# Side-chain swaps in an antibody Fv against the ParE toxin

The target is the ParE toxin of the Bacteroidota parDE type II toxin-antitoxin system: MEEESSYVVDITPEGETYYYDLLKYLYSTHSEESADRKSDEILDMALSLDKMPNRGSDEDKLAFLGVGHKYLLYEVTTRKTIKIIYFIDNSAKMVYVTDFFPTEMDDSRIEERNQ

The starting Fv, numbered sequentially along each chain: VH: QVQLQESGPGLVKPSETLSLTCTVSGGSLTSGRYSWGWIRQPPGKGLEWIGSILNGKLTTYNPSLKSRVTISVDTSKNQFSLKMNSMTAADTAVYYCARLELLFPDKPGERSNAYVDYWGQGTLVTVSS VL: QSALTQPPSVSGAPGQRVAISCTGSSANGGPLGPVHWYQQLPRTAPKLLIYGNDKRASGVPDRFSGSQSGTSASLVITGLQPEDEADYFCQSLDSSLRAYVFGTGTKVTVL

This is the structural model for those sequences.
Amino acid sequence: MEEESSYVVDITPEGETYYYDLLKYLYSTHSEESADRKSDEILDMALSLDKMPNRGSDEDKLAFLGVGHKYLLYEVTTRKTIKIIYFIDNSAKMVYVTDFFPTEMDDSRIEERNQ
Amino acid sequence: QVQLQESGPGLVKPSETLSLTCTVSGGSLTSGRYSWGWIRQPPGKGLEWIGSILNGKLTTYNPSLKSRVTISVDTSKNQFSLKMNSMTAADTAVYYCARLELLFPDKPGERSNAYVDYWGQGTLVTVSS
Amino acid sequence: QSALTQPPSVSGAPGQRVAISCTGSSANGGPLGPVHWYQQLPRTAPKLLIYGNDKRASGVPDRFSGSQSGTSASLVITGLQPEDEADYFCQSLDSSLRAYVFGTGTKVTVL
């Protein structure tokens, strides 16, 4: 199928720092073994955007940028989720992950972090 | 103890593509909280981060270079590689592969970042006709 | 293209103290993130000296110390030795450039 072609998935430098902040959170609130497993699952979910990246939800807080940001949700626990925020460059077949945003934070922080 | 060793051609013609490989021994590309990256130093000048690959999974590039740089991994050989297109004389430099380790800051409000805890020996790449 | 400015050179006699500044060009008042320092001896690869502003890497003598205050960081070498003659680079993450950046470099000369 034509839509099964691969994209290259990159993380922006700022996205990388937000991933590090997420690691700090996971290690402070979970056992080392659980934090290791969850961090691997989060990165694997981001990598899965190499296929069918349009499946994510639109990130309405970033619509004003006109870039078309999307997100996937990762469940850390039943009450806590992480938005993996990204955008697609279809002409280059690239996906750029820009944030790993804990949804328990104030939504206004999404705009601040992703400009 | 981790060791990194660069390999690749020392001479590249203008407009051609540089290909370098870093072989890692004493550690795994997918272990821990590491990024694996490339840093260059033009002769007599400072250091420039080119890009890295987080935990062997997600690539990050210096925005000034990203249009012509690709970093890839071969986990079966425990190697990661740099391709840089459209080389010019300004790209003549010593190229280092590196392991970057995550630092969690101690002070409130400080952002996490990474530092290089292991450097390769470096390989000189000259861009010349 | 560096956002971290260092003096191009400093010098001192054996036993003296030298200090190397590393100054960020923070445009929006954000604090400088953690700063790391590397020593590059002649014709060798850099090596980690200080990380997280003030933590010494394994095997680094305690005459090397680091500190950070706002938009500036400092590396201090006390009891200067001939083997300290090298280039020194600071490094951090620059949010405005969206890149890991190294300072402009400082050559330490031992007189």

None of these binders has been made or tested, so all structures and binding effects are predictions.

## Valine in place of heavy-chain Lys57, histidine in place of light-chain Arg98

This variant is predicted to bind about as well as the starting design, which remains the running best. In CDR-H2, valine gives up lysine's salt bridges to target Asp40 and Asp44 but keeps its nonpolar contact with Leu43 and Leu47. In CDR-L3, histidine hydrogen-bonds to target Glu14, where arginine lay against Pro13 and Glu14. The pose shifts too, so gains may be offsetting losses.

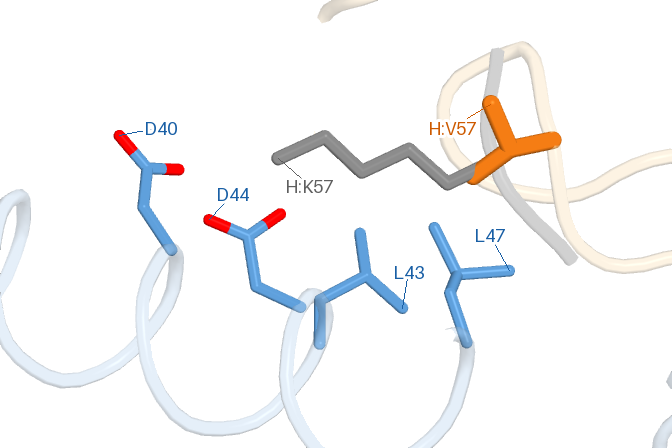
Valine in place of heavy-chain Lys57 near target Asp40, Leu43, Asp44 and Leu47, with the old side chain gray, the new one orange and target residues blue. These views use one predicted model apiece and draw its polar contacts as dashes; the discussion ignores those that don't recur across predictions.

## Glycine in place of heavy-chain Arg111, phenylalanine in place of heavy-chain Val116

Computed binding holds level, and neither swap is kept. Glycine removes CDR-H3's hydrogen bond to target Thr17, its packing against Tyr18 and its salt bridge to Asp21. Position 116 makes no lasting contact with either side chain. Despite its reach, the arginine appears dispensable.

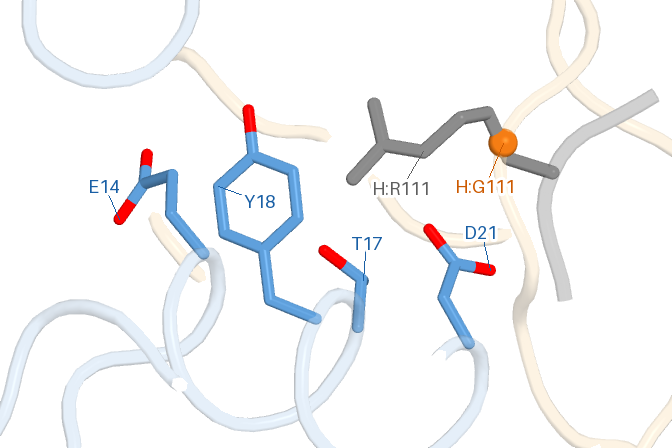
Glycine in place of heavy-chain Arg111, with target Glu14, Thr17, Tyr18 and Asp21.

## Tyrosine in place of both heavy-chain Lys57 and Thr59

Predicted binding is essentially unchanged, so the starting design stays. Tyr57 rests against target Leu43 and Leu47 without the salt bridges, suggesting again that charge is optional here. Tyr59 loses threonine's hydrogen bond to target Asp10 and its backbone pairing with Ile11. New hydrogen bonds from heavy-chain Arg33 and Asn55, to target Tyr27 and Tyr19 respectively, may compensate.

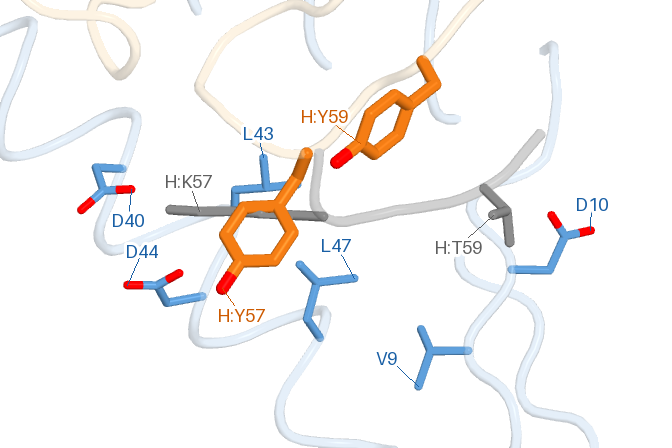
Tyrosines in place of heavy-chain Lys57 and Thr59, with target Val9, Asp10, Asp40, Leu43, Asp44 and Leu47.

## Leucine in place of heavy-chain Thr60, threonine in place of heavy-chain Asn113

The variant is predicted to bind neither better nor worse and is set aside. Thr60, in CDR-H2, hydrogen-bonds to the backbone of target Ile11 and lies against Pro13; leucine does neither, and the pose shifts. Thr113 loses asparagine's faint contact with target Tyr20. Neither original side chain seems essential.

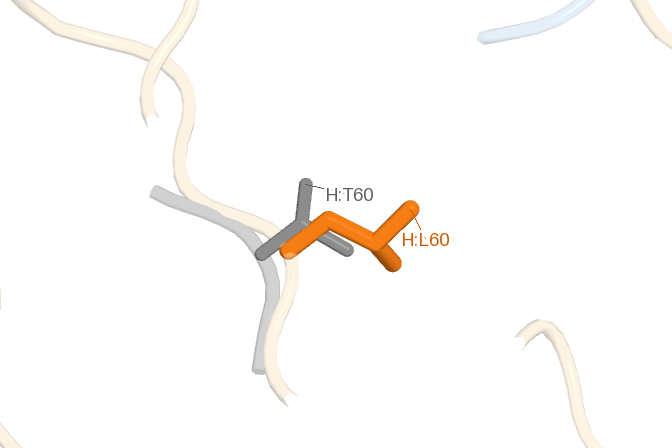
Leucine in place of heavy-chain Thr60, with the old binder overlaid on the new pose and no target residue near enough to draw.

## Isoleucine in place of heavy-chain Arg33, tryptophan in place of heavy-chain Leu54

Predicted binding is far weaker, and both swaps are dropped. In the running best, Arg33 of CDR-H1 leans on target Tyr27, and Leu54 of CDR-H2 sits against Tyr19 and Tyr20. The variant cannot be placed reliably, so its contacts are unknown. Tryptophan may crowd the tyrosines, but losing arginine could matter as much.

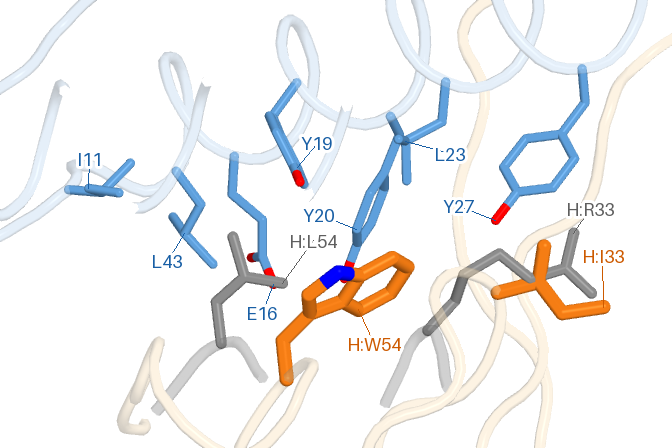
Isoleucine and tryptophan in place of heavy-chain Arg33 and Leu54, with target residues including Tyr19, Tyr20 and Tyr27.

## Isoleucine in place of heavy-chain Thr59, tyrosine in place of heavy-chain Phe104

Computed binding hardly moves, leaving the running best as it is. Ile59 gives up the hydrogen bonds to target Asp10 and Ile11. In CDR-H3, Tyr104 keeps phenylalanine's contacts with target Leu23 and Lys24 and trades Tyr27 for Tyr20. Either ring seems to suit this helix face.

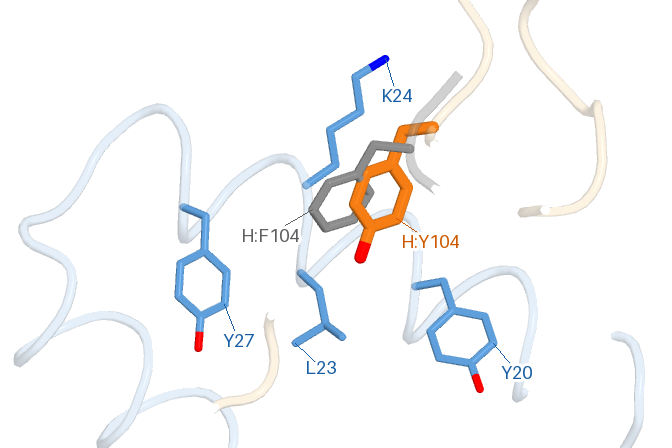
Tyrosine in place of heavy-chain Phe104, with target Tyr20, Leu23, Lys24 and Tyr27.

## Asparagine in place of heavy-chain Thr60, histidine in place of heavy-chain Arg111

This variant is predicted to bind better and becomes the running best. Asn60 loses the contacts with target Ile11 and Pro13, while His111 only grazes Thr17 and forms no salt bridge to Asp21. These losses do not explain the gain, and neither swap can be credited alone. Elsewhere, heavy-chain Arg33 now pairs with target Glu32, and heavy-chain Leu58 rests against Glu16 and Tyr19.

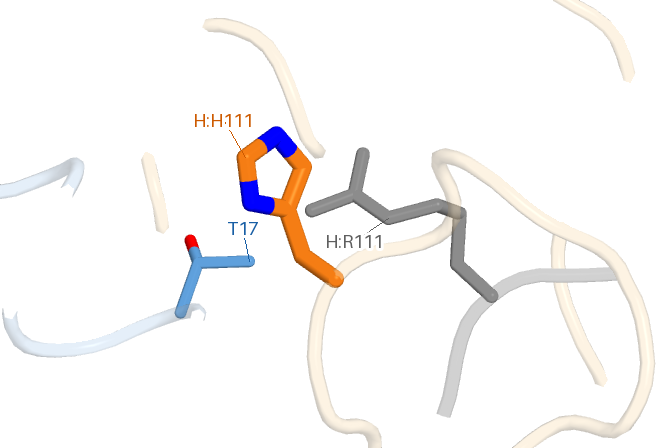
Histidine in place of heavy-chain Arg111 near target Thr17, with the old binder overlaid on the new pose.

## Asparagine in place of heavy-chain Gly32, isoleucine in place of heavy-chain Pro105

Predicted binding is probably weaker, and the pair is not kept. Gly32 of CDR-H1 makes a backbone hydrogen bond to target Tyr27; asparagine touches Leu23 and hydrogen-bonds to Tyr27, Asp36 and Ser39. Ile105 loses proline's backbone hydrogen bond to target Lys24. The pose shifts, breaking the links from heavy-chain Ser31 and Arg33 to target Asp36 and Glu32, which may outweigh the additions.

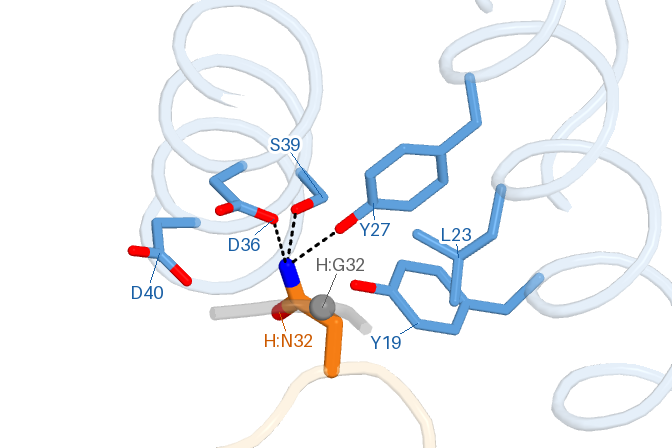
Asparagine in place of heavy-chain Gly32, with target residues including Leu23, Tyr27, Asp36 and Ser39.

## Tyrosine in place of heavy-chain Gly32, aspartate in place of heavy-chain Leu54

Computed binding goes down sharply, so the running best stands. Tyr32 spreads across target Leu23, Ser39, Asp40 and Leu43 but loses the backbone hydrogen bond to Tyr27. Asp54 replaces leucine's packing against target Tyr20 with a hydrogen bond. The ring may be too bulky, or the carboxylate costly to bury among aromatic residues.

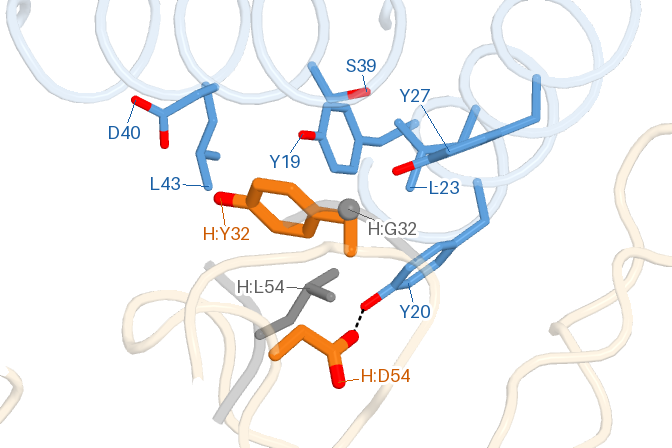
Tyrosine and aspartate in place of heavy-chain Gly32 and Leu54, with target residues including Tyr20, Leu23, Tyr27 and Asp40.

## Serine in place of heavy-chain Gly32, arginine in place of heavy-chain Leu54

The variant is predicted to bind much like the running best and does not replace it. Small Ser32 preserves the backbone hydrogen bond to target Tyr27, touches Leu23 and hydrogen-bonds to Ser39. Arg54 only brushes target Tyr20, and heavy-chain Arg33 loses its salt bridge. Position 54 apparently need not be leucine, at least alongside this serine.

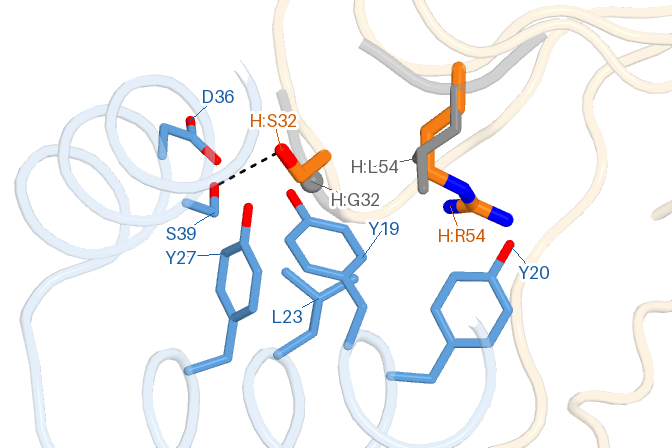
Serine and arginine in place of heavy-chain Gly32 and Leu54, with target residues including Tyr20, Leu23, Tyr27 and Ser39.

## Glutamine in place of both heavy-chain Ser35 and His111

Computed binding goes up, and both swaps enter the running best. Ser35 of CDR-H1, which hydrogen-bonds to target Glu16 and Tyr20 in the starting design, has by now lost those contacts. The longer glutamine reaches Tyr20 and hydrogen-bonds to it. Gln111 skims target Thr17 just as histidine does, so Gln35 is the likelier contributor, though it is not tried alone.

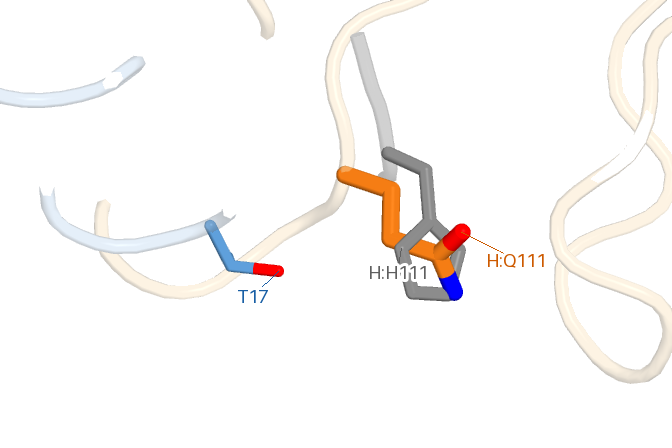
Glutamine in place of heavy-chain His111, with target Thr17.

## Glutamine in place of heavy-chain Leu58

This swap is predicted to bind far worse and is discarded. Leucine, in CDR-H2, fits against target Glu16 and Tyr19, whereas glutamine makes only glancing contact with Ile11, Glu16 and Leu43. The site seems to need snug nonpolar packing, which an amide supplies poorly.

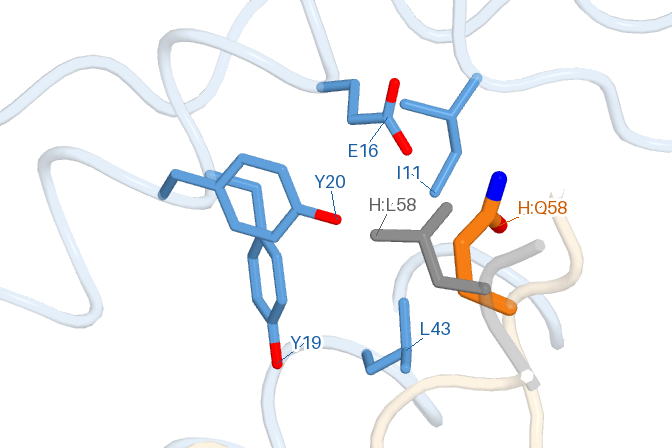
Glutamine in place of heavy-chain Leu58, with target Ile11, Glu16, Tyr19, Tyr20 and Leu43.

## Threonine in place of heavy-chain Ser112

Predicted binding is stronger, making this variant the running best. Both side chains lie against target Tyr20 from CDR-H3, so no new partner explains the gain. Threonine's extra methyl group may cover the ring better or steady the loop.

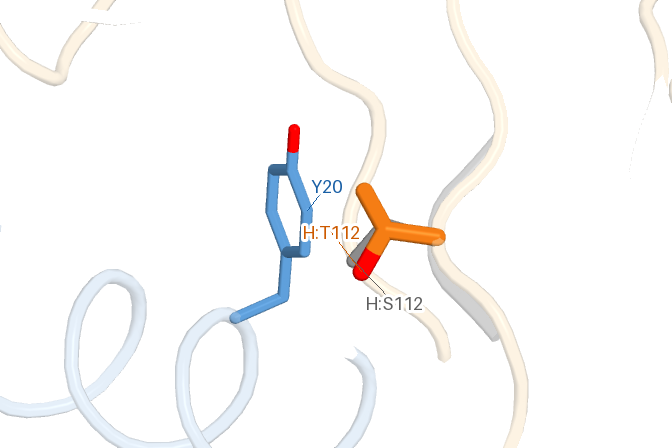
Threonine in place of heavy-chain Ser112, with target Tyr20.

## Threonine in place of heavy-chain Arg33, tyrosine in place of heavy-chain Leu58

Computed binding goes down steeply, and neither swap is kept. Thr33 still touches target Tyr27 but loses the backbone hydrogen bond to it and the salt bridge to Glu32. Tyr58 hydrogen-bonds to target Glu16 and contacts Ile11 and Leu43, but leaves Tyr19. Glutamine also loses Tyr19, hinting that this contact matters, although either swap could be responsible here.

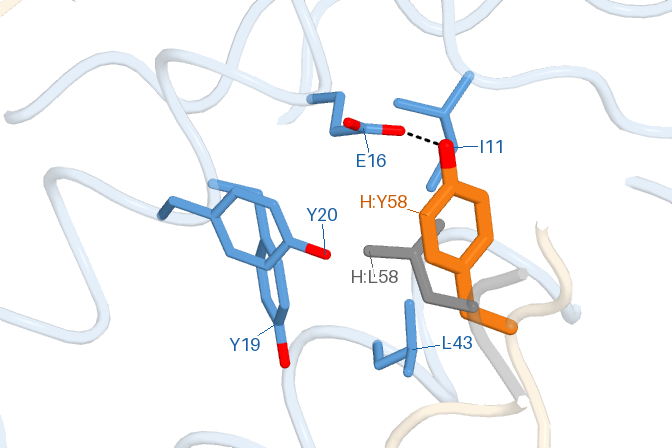
Tyrosine in place of heavy-chain Leu58, with target Ile11, Glu16, Tyr19, Tyr20 and Leu43.

## The final design and what the target favors

The best design overall carries heavy-chain Gln35, Asn60, Gln111 and Thr112, and is predicted to bind far better than the start: VH: QVQLQESGPGLVKPSETLSLTCTVSGGSLTSGRYQWGWIRQPPGKGLEWIGSILNGKLTNYNPSLKSRVTISVDTSKNQFSLKMNSMTAADTAVYYCARLELLFPDKPGEQTNAYVDYWGQGTLVTVSS VL: QSALTQPPSVSGAPGQRVAISCTGSSANGGPLGPVHWYQQLPRTAPKLLIYGNDKRASGVPDRFSGSQSGTSASLVITGLQPEDEADYFCQSLDSSLRAYVFGTGTKVTVL

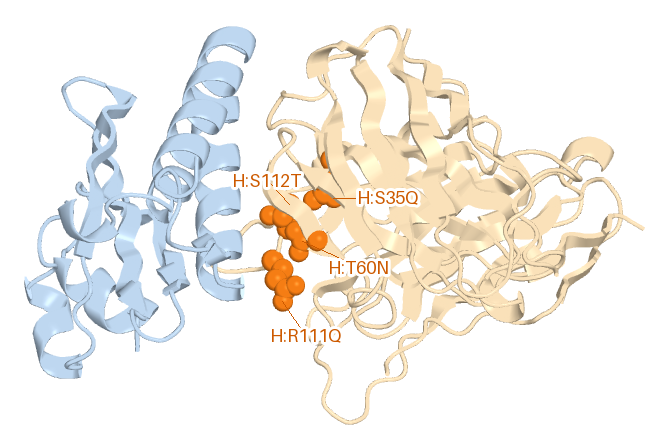
The final complex, with the target pale blue, the binder pale orange and side chains that differ from the start as orange spheres.

The predictions favor a binder built around target Tyr20. Heavy-chain Leu54, Leu102, Phe104 and Thr112 surround it with nonpolar surface, while Gln35 supplies a hydrogen bond. Position 104 suits an aromatic ring that also covers target Leu23 and Lys24. Leucine at heavy-chain 58, against target Glu16 and Tyr19, is the clearest preference, and Asn60 adds a hydrogen bond to Glu16 in the final model.

Near target Tyr27 and Glu32, the predictions favor glycine or serine at heavy-chain 32 and arginine at 33. Heavy-chain 57 accepts varied side chains that reach target Leu43 and Leu47, and neither its salt bridges nor that of the original Arg111 appears necessary.

The plainest swap to avoid is glutamine at heavy-chain 58. Tyrosine there, larger residues at 32, replacements for Arg33, isoleucine at 105, and tryptophan or aspartate at 54 also warrant caution, though each is seen only as part of a pair.